The target is a CoA-binding domain-containing protein from an Ignavibacteriales bacterium, or possibly one domain of it. The site is a phenylalanine-rich stretch of helices and loops near its C-terminus, together with a patch near its N-terminus.

Target sequence: MRSYMKTVSKAQIDNFMSQKKIAIVGFSRNPKDFTRNLSKDLSVRGYELYPVNPNANEIEGKKCYSNVNSIEDEINAAMIFTKGETLSANLDEAVNKGIKNIWLNFDQKFSSDVITKIEKYEKQGTNVIHGFCPYMFIEDPQFFHKAHRFFKKLFGSFPG

Starting binder, an 81-residue helical miniprotein: SREIAMMVGYYTYRFMRKFAGVELAMEFYQLFQEKGQDKAREVGYEFYKILDKYMNGLYKSNEEVKEKLIEFYEKVVKILN

Structure prediction before any mutation:
């Protein structure tokens, strides 16, 4: 129920994006998945990523963590792309580890359990971002042409 | 469809972010996600008029683009409320 959660502010986004080390919870084994493309684009931009997937020990020859608690480095940001009860558990795990900046997958409606936890953790000082895709806050130099192509496919060209 | 609505919201947001400021763009996006899904094609068409004109070099300045985006957002508020 988005109408009952706090509106995400620009300051919250800036605070998250200032973190250089980011856990990617729900990091896919599928190389064409959204989490793989996003991670690649974040890495190019200088972010150090910690893939988390309990079903993999490594992906493309790089270490994959079974959970956020197994990450040895100090880390203060996590993006969580899991759903349902798994999302609820992953949120608890990140907060219990002391991660203060948490970005929840934009493309889902949250259960009442998750909404309650978001409100609780925000009250306790956790920066929780929801309702926005991370791509909305990173540079895309091809944006204008991609957008124009999309709308032309959808509506056709304007008569001259 | 849900995919079309997501892309309309995303591309409109990014264009607004660049020319009208991030705060207005976030306001648009949150309103669109809350109320705009069933009107995505209508909102998208109004935005496309601005995008296409911009891509063809037909605005005199970035300030004119910003003014049109503010007008666009006011129209979206009326369409969705």
């Amino acid at each position: 129920m988005r109408s009952y959660m706090k509106t995400v502010s620009k300051a919250q986004i800036d605070n998250f994006m200032s973190q250089k080390k980011i856990a990617i919870v729900g990091f896919s084994r599928n190389p064409k998945d959204f989490t793989r493309n996003l991670s690649k684009d974040l890495s190019v931009r200088g972010y150090e990523l910690y893939p988390v997937n309990p079903n993999a020990n490594e992906i493309e020859g790089k270490k994959c963590y079974s959970n956020v608690n197994s990450i040895e480095d100090e880390i203060n940001a996590a993006m969580i792309f899991t759903k349902g009860e798994t999302l609820s558990a992953n949120l608890d795990e990140a907060v219990n580890k002391g991660i203060k900046n948490i970005w929840l997958n934009f493309d889902q409606k949250f259960s009442s359990d998750v909404i309650t936890k978001i409100e609780k953790y925000e009250k306790q000082g956790t920066n929780v971002i929801h309702g926005f895709c991370p791509y909305m806050f990173i540079e895309d130099p091809q944006f204008f042409h991609k957008a124009h192509r999309f709308f032309k496919k959808l509506f056709g060209s304007f008569p001259g | 469809s849900r995919e079309i609505a997501m892309m309309v919201g995303y591309y409109t947001y990014r264009f607004m972010r660049k020319f009208a400021g991030v705060e207005l763009a976030m306001e648009f996006y949150q309103l669109f996600q809350e109320k705009g899904q069933d009107k995505a094609r209508e909102v998208g068409y109004e935005f496309y008029k601005i995008l296409d004109k911009y891509m063809n070099g037909l605005y005199k300045s970035n300030e004119e683009v910003k003014e049109k985006l503010i007008e666009f957002y006011e129209k979206v508020v009326k369409i969705l409320n």

All structures and outcomes here are computed, not measured. Each candidate is compared with the parent sequence, meaning the best design so far. Mutations are always in the binder.

## Candidate 1

In binder helix 1, M6 touches target F106 and D107, and Y10 touches target Y135 and M136. Would M6->S/Y10->M compromise the binder's hold?

Prediction: Unlikely; the hold probably stays the same, and the parent is kept. S6 makes no lasting contact, M10 retains target M136, and binder R2 loses its salt bridge to target D107. That edge of the interface seems dispensable.

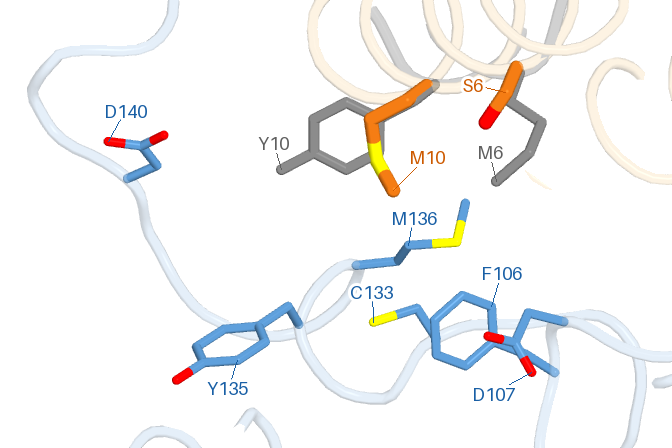
M6->S/Y10->M near target F106, D107 and M136, with old side chains gray, new ones orange and target residues blue. In every panel, a dashed line is a polar contact in that particular model; some don't hold up in repeat predictions, and the text doesn't count them.

## Candidate 2

Binder Y11 lies against target F143, K146, A147, F150 and F151. In helix 3, Y48 meets target F151, K152, F155 and F158 and hydrogen-bonds to the G156 backbone. Where does Y11->I/Y48->L stand relative to the parent sequence?

Prediction: Far behind. No reliable binding arrangement emerges. Smaller aliphatic side chains may fit this aromatic surface poorly, though neither mutation is tested alone.

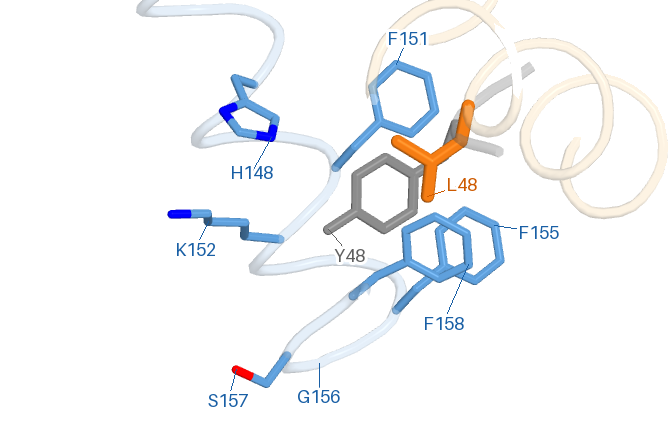
Y48->L beside target F151, F155 and F158.

## Candidate 3

Q33 in binder helix 2 has no stable contact, while Y45 in helix 3 rests on target F155 and F158. Which binds more tightly, Q33->D/Y45->F or the parent?

Prediction: Neither; they look equivalent, so the parent stays. D33 only grazes target R2. F45 keeps the same partners, suggesting that the tyrosine hydroxyl adds little.

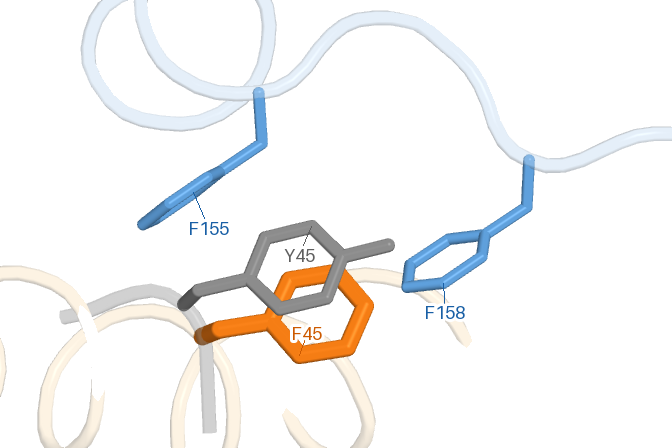
Y45->F against target F155 and F158.

## Candidate 4

Binder Y13 contacts target M136 and F137 and hydrogen-bonds to the M136 backbone; binder Q33 has no regular partner. Does Y13->D/Q33->N give a stronger binder, a weaker binder or no change?

Prediction: A weaker binder. D13 keeps target M136 but loses F137 and the hydrogen bond, while N33 brushes target G131. A short, charged side chain probably suits this hydrophobic patch poorly.

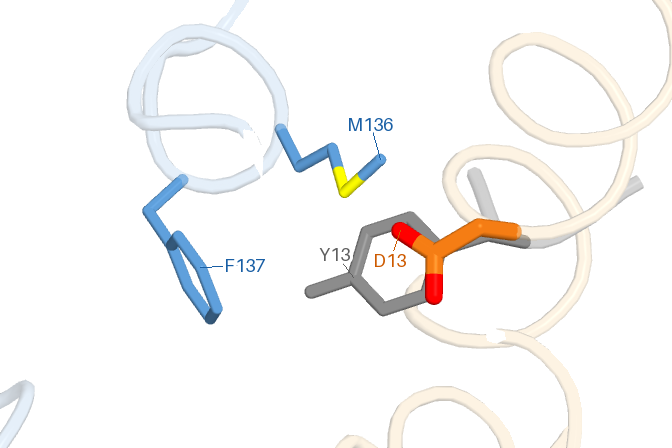
Y13->D beside target M136 and F137.

## Candidate 5

Binder I4 touches target L154, and binder F47 touches target F151. In helix 2, M26 spans target V8, S9, K10, F132 and F137. Should I4->V/M26->Q/F47->W bind worse than the parent?

Prediction: Yes, worse. V4 and W47 keep their partners. Q26 touches target T7 and F132 and hydrogen-bonds to the V8 backbone, but leaves F137. The polar bond may not repay the lost packing, although the other mutations could contribute.

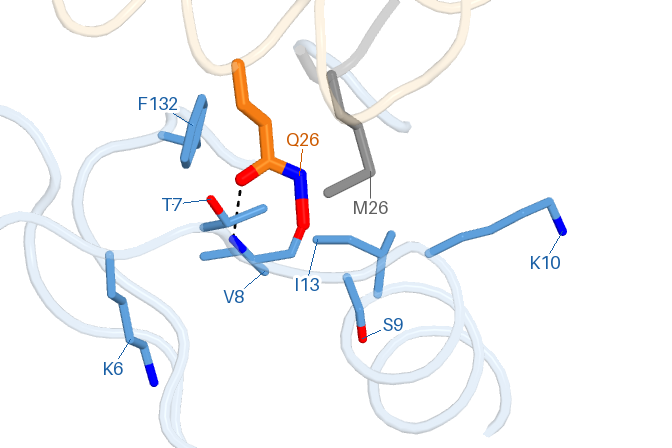
M26->Q near target T7, V8 and F132.

## Candidate 6

Binder Y10 contacts target Y135 and M136, binder Y45 contacts target F155 and F158, and M55 in helix 3 contacts target F144 and H148. Would Y10->Q/Y45->S/M55->F loosen the binder's hold?

Prediction: Unlikely; it is probably unchanged, and the parent remains. Q10 merely skims target F106, S45 keeps target F155, and F55 adds target H145. Gains may offset losses, or these positions may simply be tolerant.

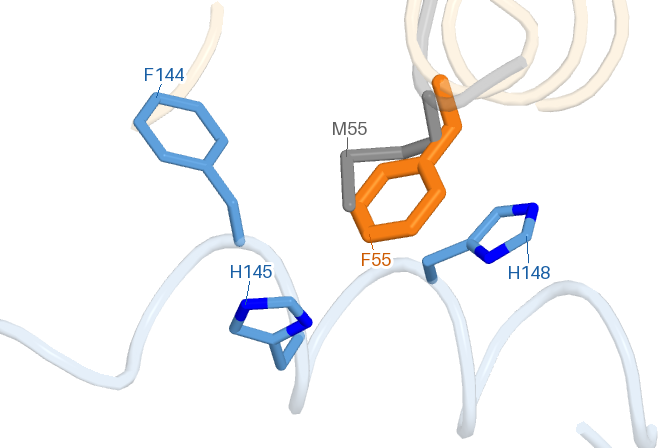
M55->F beside target F144, H145 and H148.

## Candidate 7

Binder F15 sits against target F143 and F144, binder R17 grazes target M136 and F137, and binder E23 touches target K10. How does F15->W/R17->L/E23->I stand against the parent?

Prediction: Far behind. The complex cannot be modelled with confidence, so contacts offer no explanation. Crowding by tryptophan and the loss of charged side chains are both possibilities.

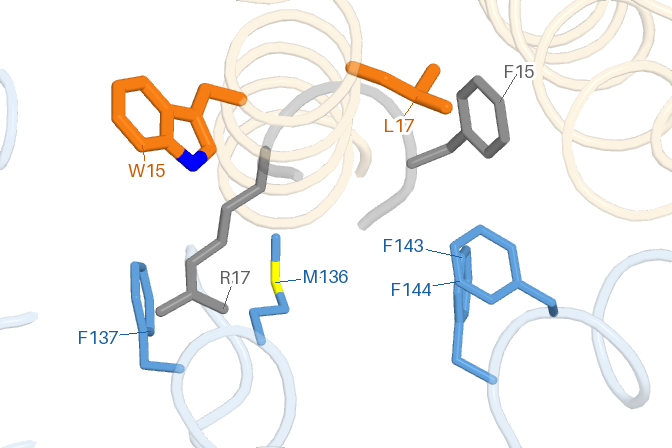
F15->W/R17->L laid onto the parent's pose, near target M136, F137, F143 and F144.

## Candidate 8

Binder Y10 rests on target Y135 and M136. In helix 2, V22 meets target K10, and Q30 meets target T7 and F132. Which binds more tightly, Y10->M/V22->D/Q30->N or the parent?

Prediction: The variant, which becomes the parent sequence. M10 keeps target M136, while D22 and N30 lightly touch target K10 and T7, respectively. Aspartate near lysine may add electrostatic attraction. Y10->M also appears in the neutral candidate 1, hinting that the helix 2 mutations matter more.

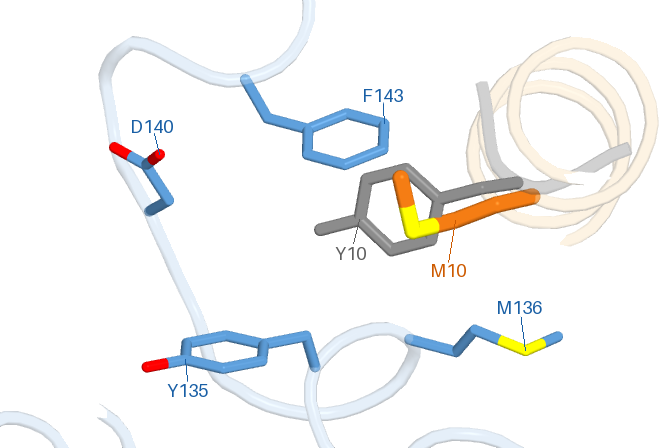
Y10->M near target Y135 and M136.

## Candidate 9

Binder Y11 covers target F143, K146, A147, F150 and F151, and L51 in helix 3 touches target A147, H148 and F151. Is Y11->E/L51->M stronger, weaker or unchanged as a binder?

Prediction: Stronger, and it becomes the parent. E11 keeps target A147 and F151, while M51 additionally reaches target F144. Salt bridges form from binder K18 to target E139 and from binder D22 to target K10. Flexible methionine packing and these charge pairs may outweigh the lost ring.

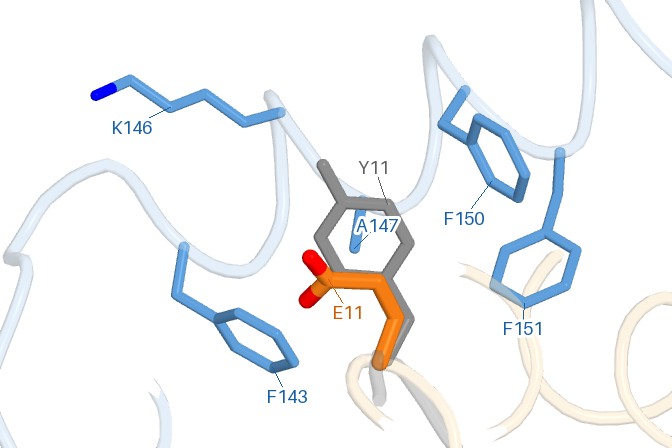
Y11->E facing target F143, A147, F150 and F151.

## Candidate 10

Binder M7 and V8 touch target F150. Binder Y48 lies among target F151, K152, F155 and F158, bonding to the G156 backbone. Would M7->L/V8->M/Y48->D compromise the hold?

Prediction: Yes, it likely would. L7 keeps its contact and M8 spreads further, but D48 retains only target F151 and F155. Placing a charge among phenylalanines while losing the hydrogen bond is a plausible cause, and candidate 2 also lacks this tyrosine.

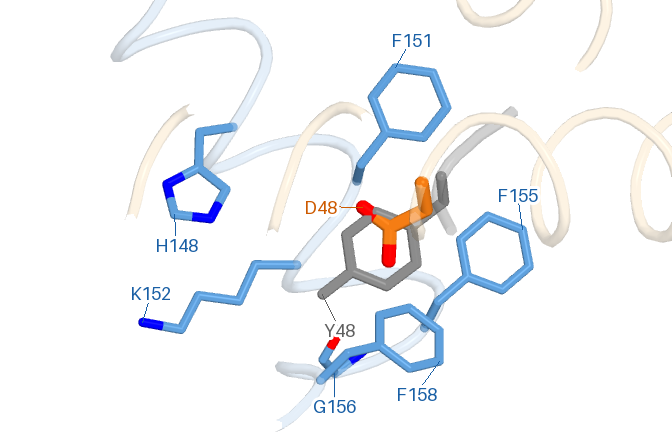
Y48->D near target F151, F155, G156 and F158.

## Candidate 11

Binder I4 touches target L154, binder N30 touches target T7, and binder M51 fits against target F144, A147, H148 and F151. Where does I4->E/N30->Q/M51->F stand relative to the parent?

Prediction: Far behind. E4 lies against target F150 and L154, Q30 shifts to target F132, and F51 keeps the same neighbours. Binder F15 loses target F143. A charge on a hydrophobic surface or a rigid ring at position 51 could disturb the fit.

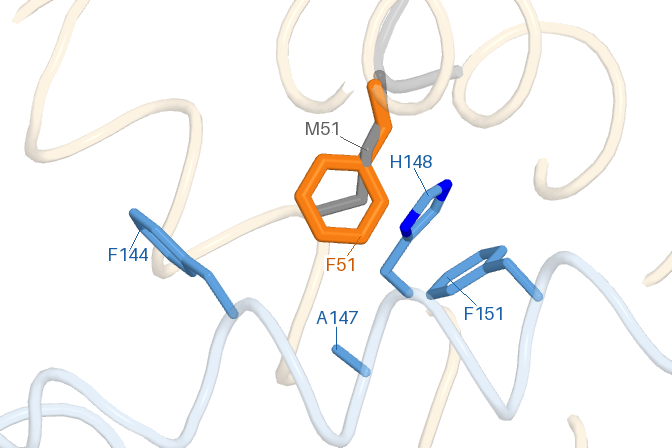
M51->F among target F144, A147, H148 and F151.

## Candidate 12

Binder M6 touches target F106. Binder E11 and M51 share target A147 and F151, and M51 also meets target F144 and H148. Which binds more tightly, M6->K/E11->Y/M51->L or the parent?

Prediction: The parent does. K6 gains a salt bridge to target D107 and Y11 recovers its broad contacts, but L51 loses target F144 and binder K18 loses target E139. Undoing candidate 9 probably explains the decline.

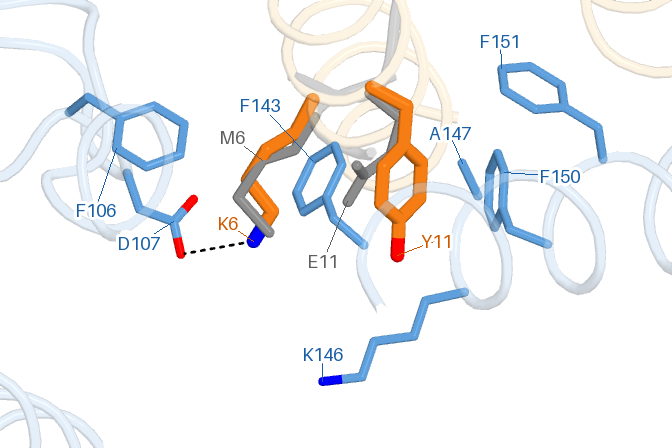
M6->K/E11->Y near target F106, D107, F143 and F150.

## Candidate 13

In binder helix 1, E11 touches target A147 and F151, and F15 touches target F143 and F144. Which bin fits E11->L/F15->N: stronger binder, weaker binder or no change?

Prediction: A much weaker binder. L11 adds target F143 and F150, but N15 keeps only target F144, and binder K18 parts from target E139 and F144. Together with candidate 7, this suggests that phenylalanine suits position 15, though neither candidate isolates it.

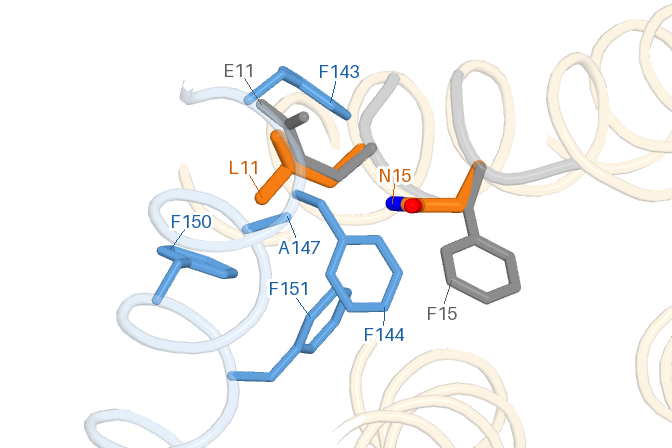
E11->L/F15->N beside target F143, F144 and F151.

## Candidate 14

Y29 in binder helix 2 contacts target G131, F132 and M136 and hydrogen-bonds to the G131 backbone. Q37, in a binder loop, has no lasting contact. Should Y29->A/Q37->E bind worse than the parent?

Prediction: No, it should bind better, and it becomes the parent. A29 touches only target F132, and E37 stays clear. Binder M10, M26 and N30 gain target Y135, F137 and F132, respectively. Removing the ring may let neighbours settle closer, though the added charge could also help.

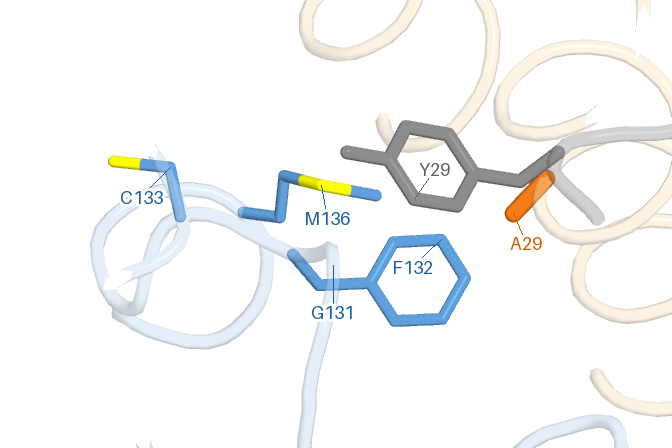
Y29->A near target G131, F132 and M136.

## Candidate 15

In binder helix 1, T12 grazes target F151, and Y13 rests on target M136 and F137. Would T12->P/Y13->W weaken the hold?

Prediction: Yes, probably severely. W13 keeps the same partners and P12 has no stable contact, while binder E11 and F15 lose target F143. Proline lacks the backbone hydrogen-bond donor that a helix needs, so it likely distorts this one.

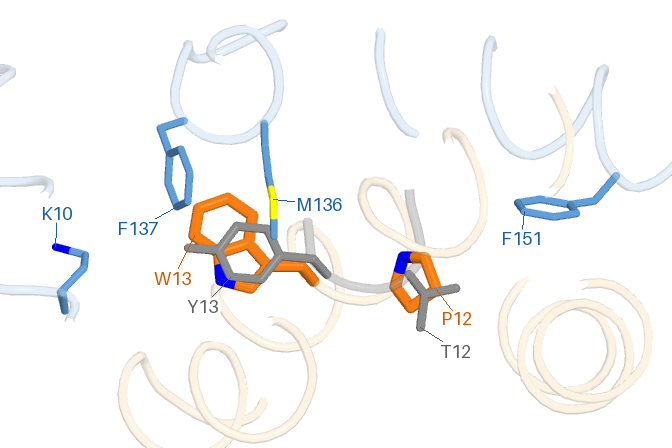
T12->P/Y13->W near target M136, F137 and F151.

## Candidate 16

Binder Y13 contacts target M136 and F137, and F47 in helix 3 contacts target F151. Is Y13->F/F47->L ahead of, behind or level with the parent?

Prediction: Behind. Both new residues keep their partners, so direct contacts do not explain it. Binder K18 loses target E139 and F143, and binder M51 loses target F144, perhaps reflecting a shift in the fit.

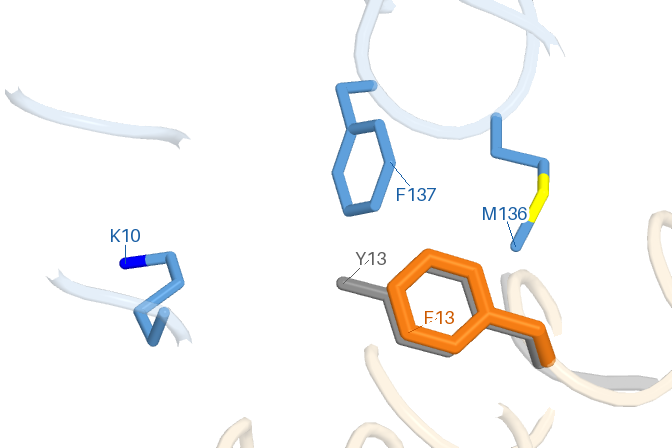
Y13->F beside target K10, M136 and F137.

## Candidate 17

Binder Y13 meets target M136 and F137, binder M26 meets target K10, F132 and F137, and G44 in helix 3 skims target F151 and F155. Which binds more tightly, Y13->W/M26->D/G44->L or the parent?

Prediction: The parent, by a wide margin. The variant finds no dependable placement. Added bulk at positions 13 and 44, or a charge beside phenylalanines at 26, could be responsible.

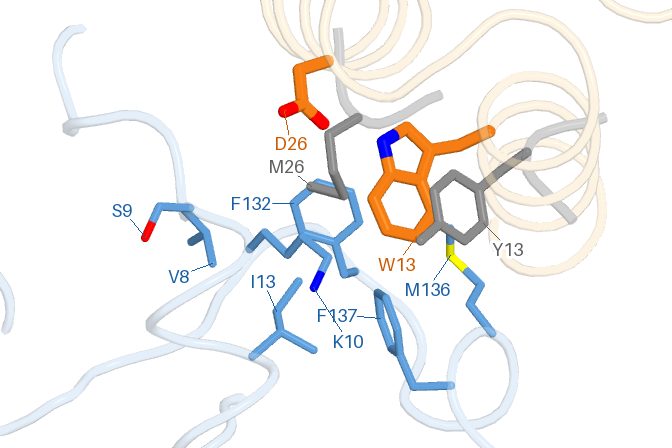
Y13->W/M26->D near target K10, F132, M136 and F137.

## The resulting design

Candidate 14 is the best overall and is predicted to bind far better than the start, in a confidently modelled complex. It carries Y10->M/Y11->E/V22->D/Y29->A/Q30->N/Q37->E/L51->M.

Final sequence: SREIAMMVGMETYRFMRKFAGDELAMEFANLFQEKGEDKAREVGYEFYKIMDKYMNGLYKSNEEVKEKLIEFYEKVVKILN

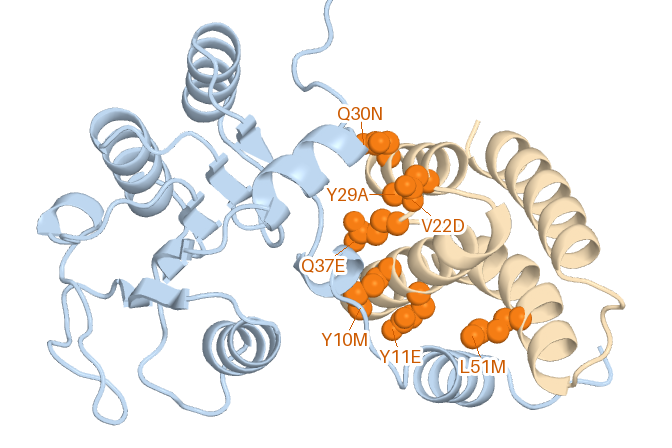
The final complex, with the target pale blue, the binder pale orange and side chains that differ from the start as orange spheres.

## What this target wants

Every candidate combines mutations, so preferences at single positions are inferences. The predictions favor a hydrophobic centre: binder F15 against target F143 and F144, flexible binder M51 reaching target F144 and F151, and binder Y48 lying among target F151, F155 and F158 while bonding to the backbone. Binder Y13 and M26 cover the patch around target F137.

Around that centre, they favor charge pairs from binder K18 and D22 to target E139 and K10, a small residue at binder position 29, and glutamate at 11 when paired with methionine at 51. Binder positions 6, 10 and 45 appear tolerant.

The predictions argue against aspartate at binder positions 13, 26 or 48, proline within helix 1, and bulkier rings at 13, 15 or 51.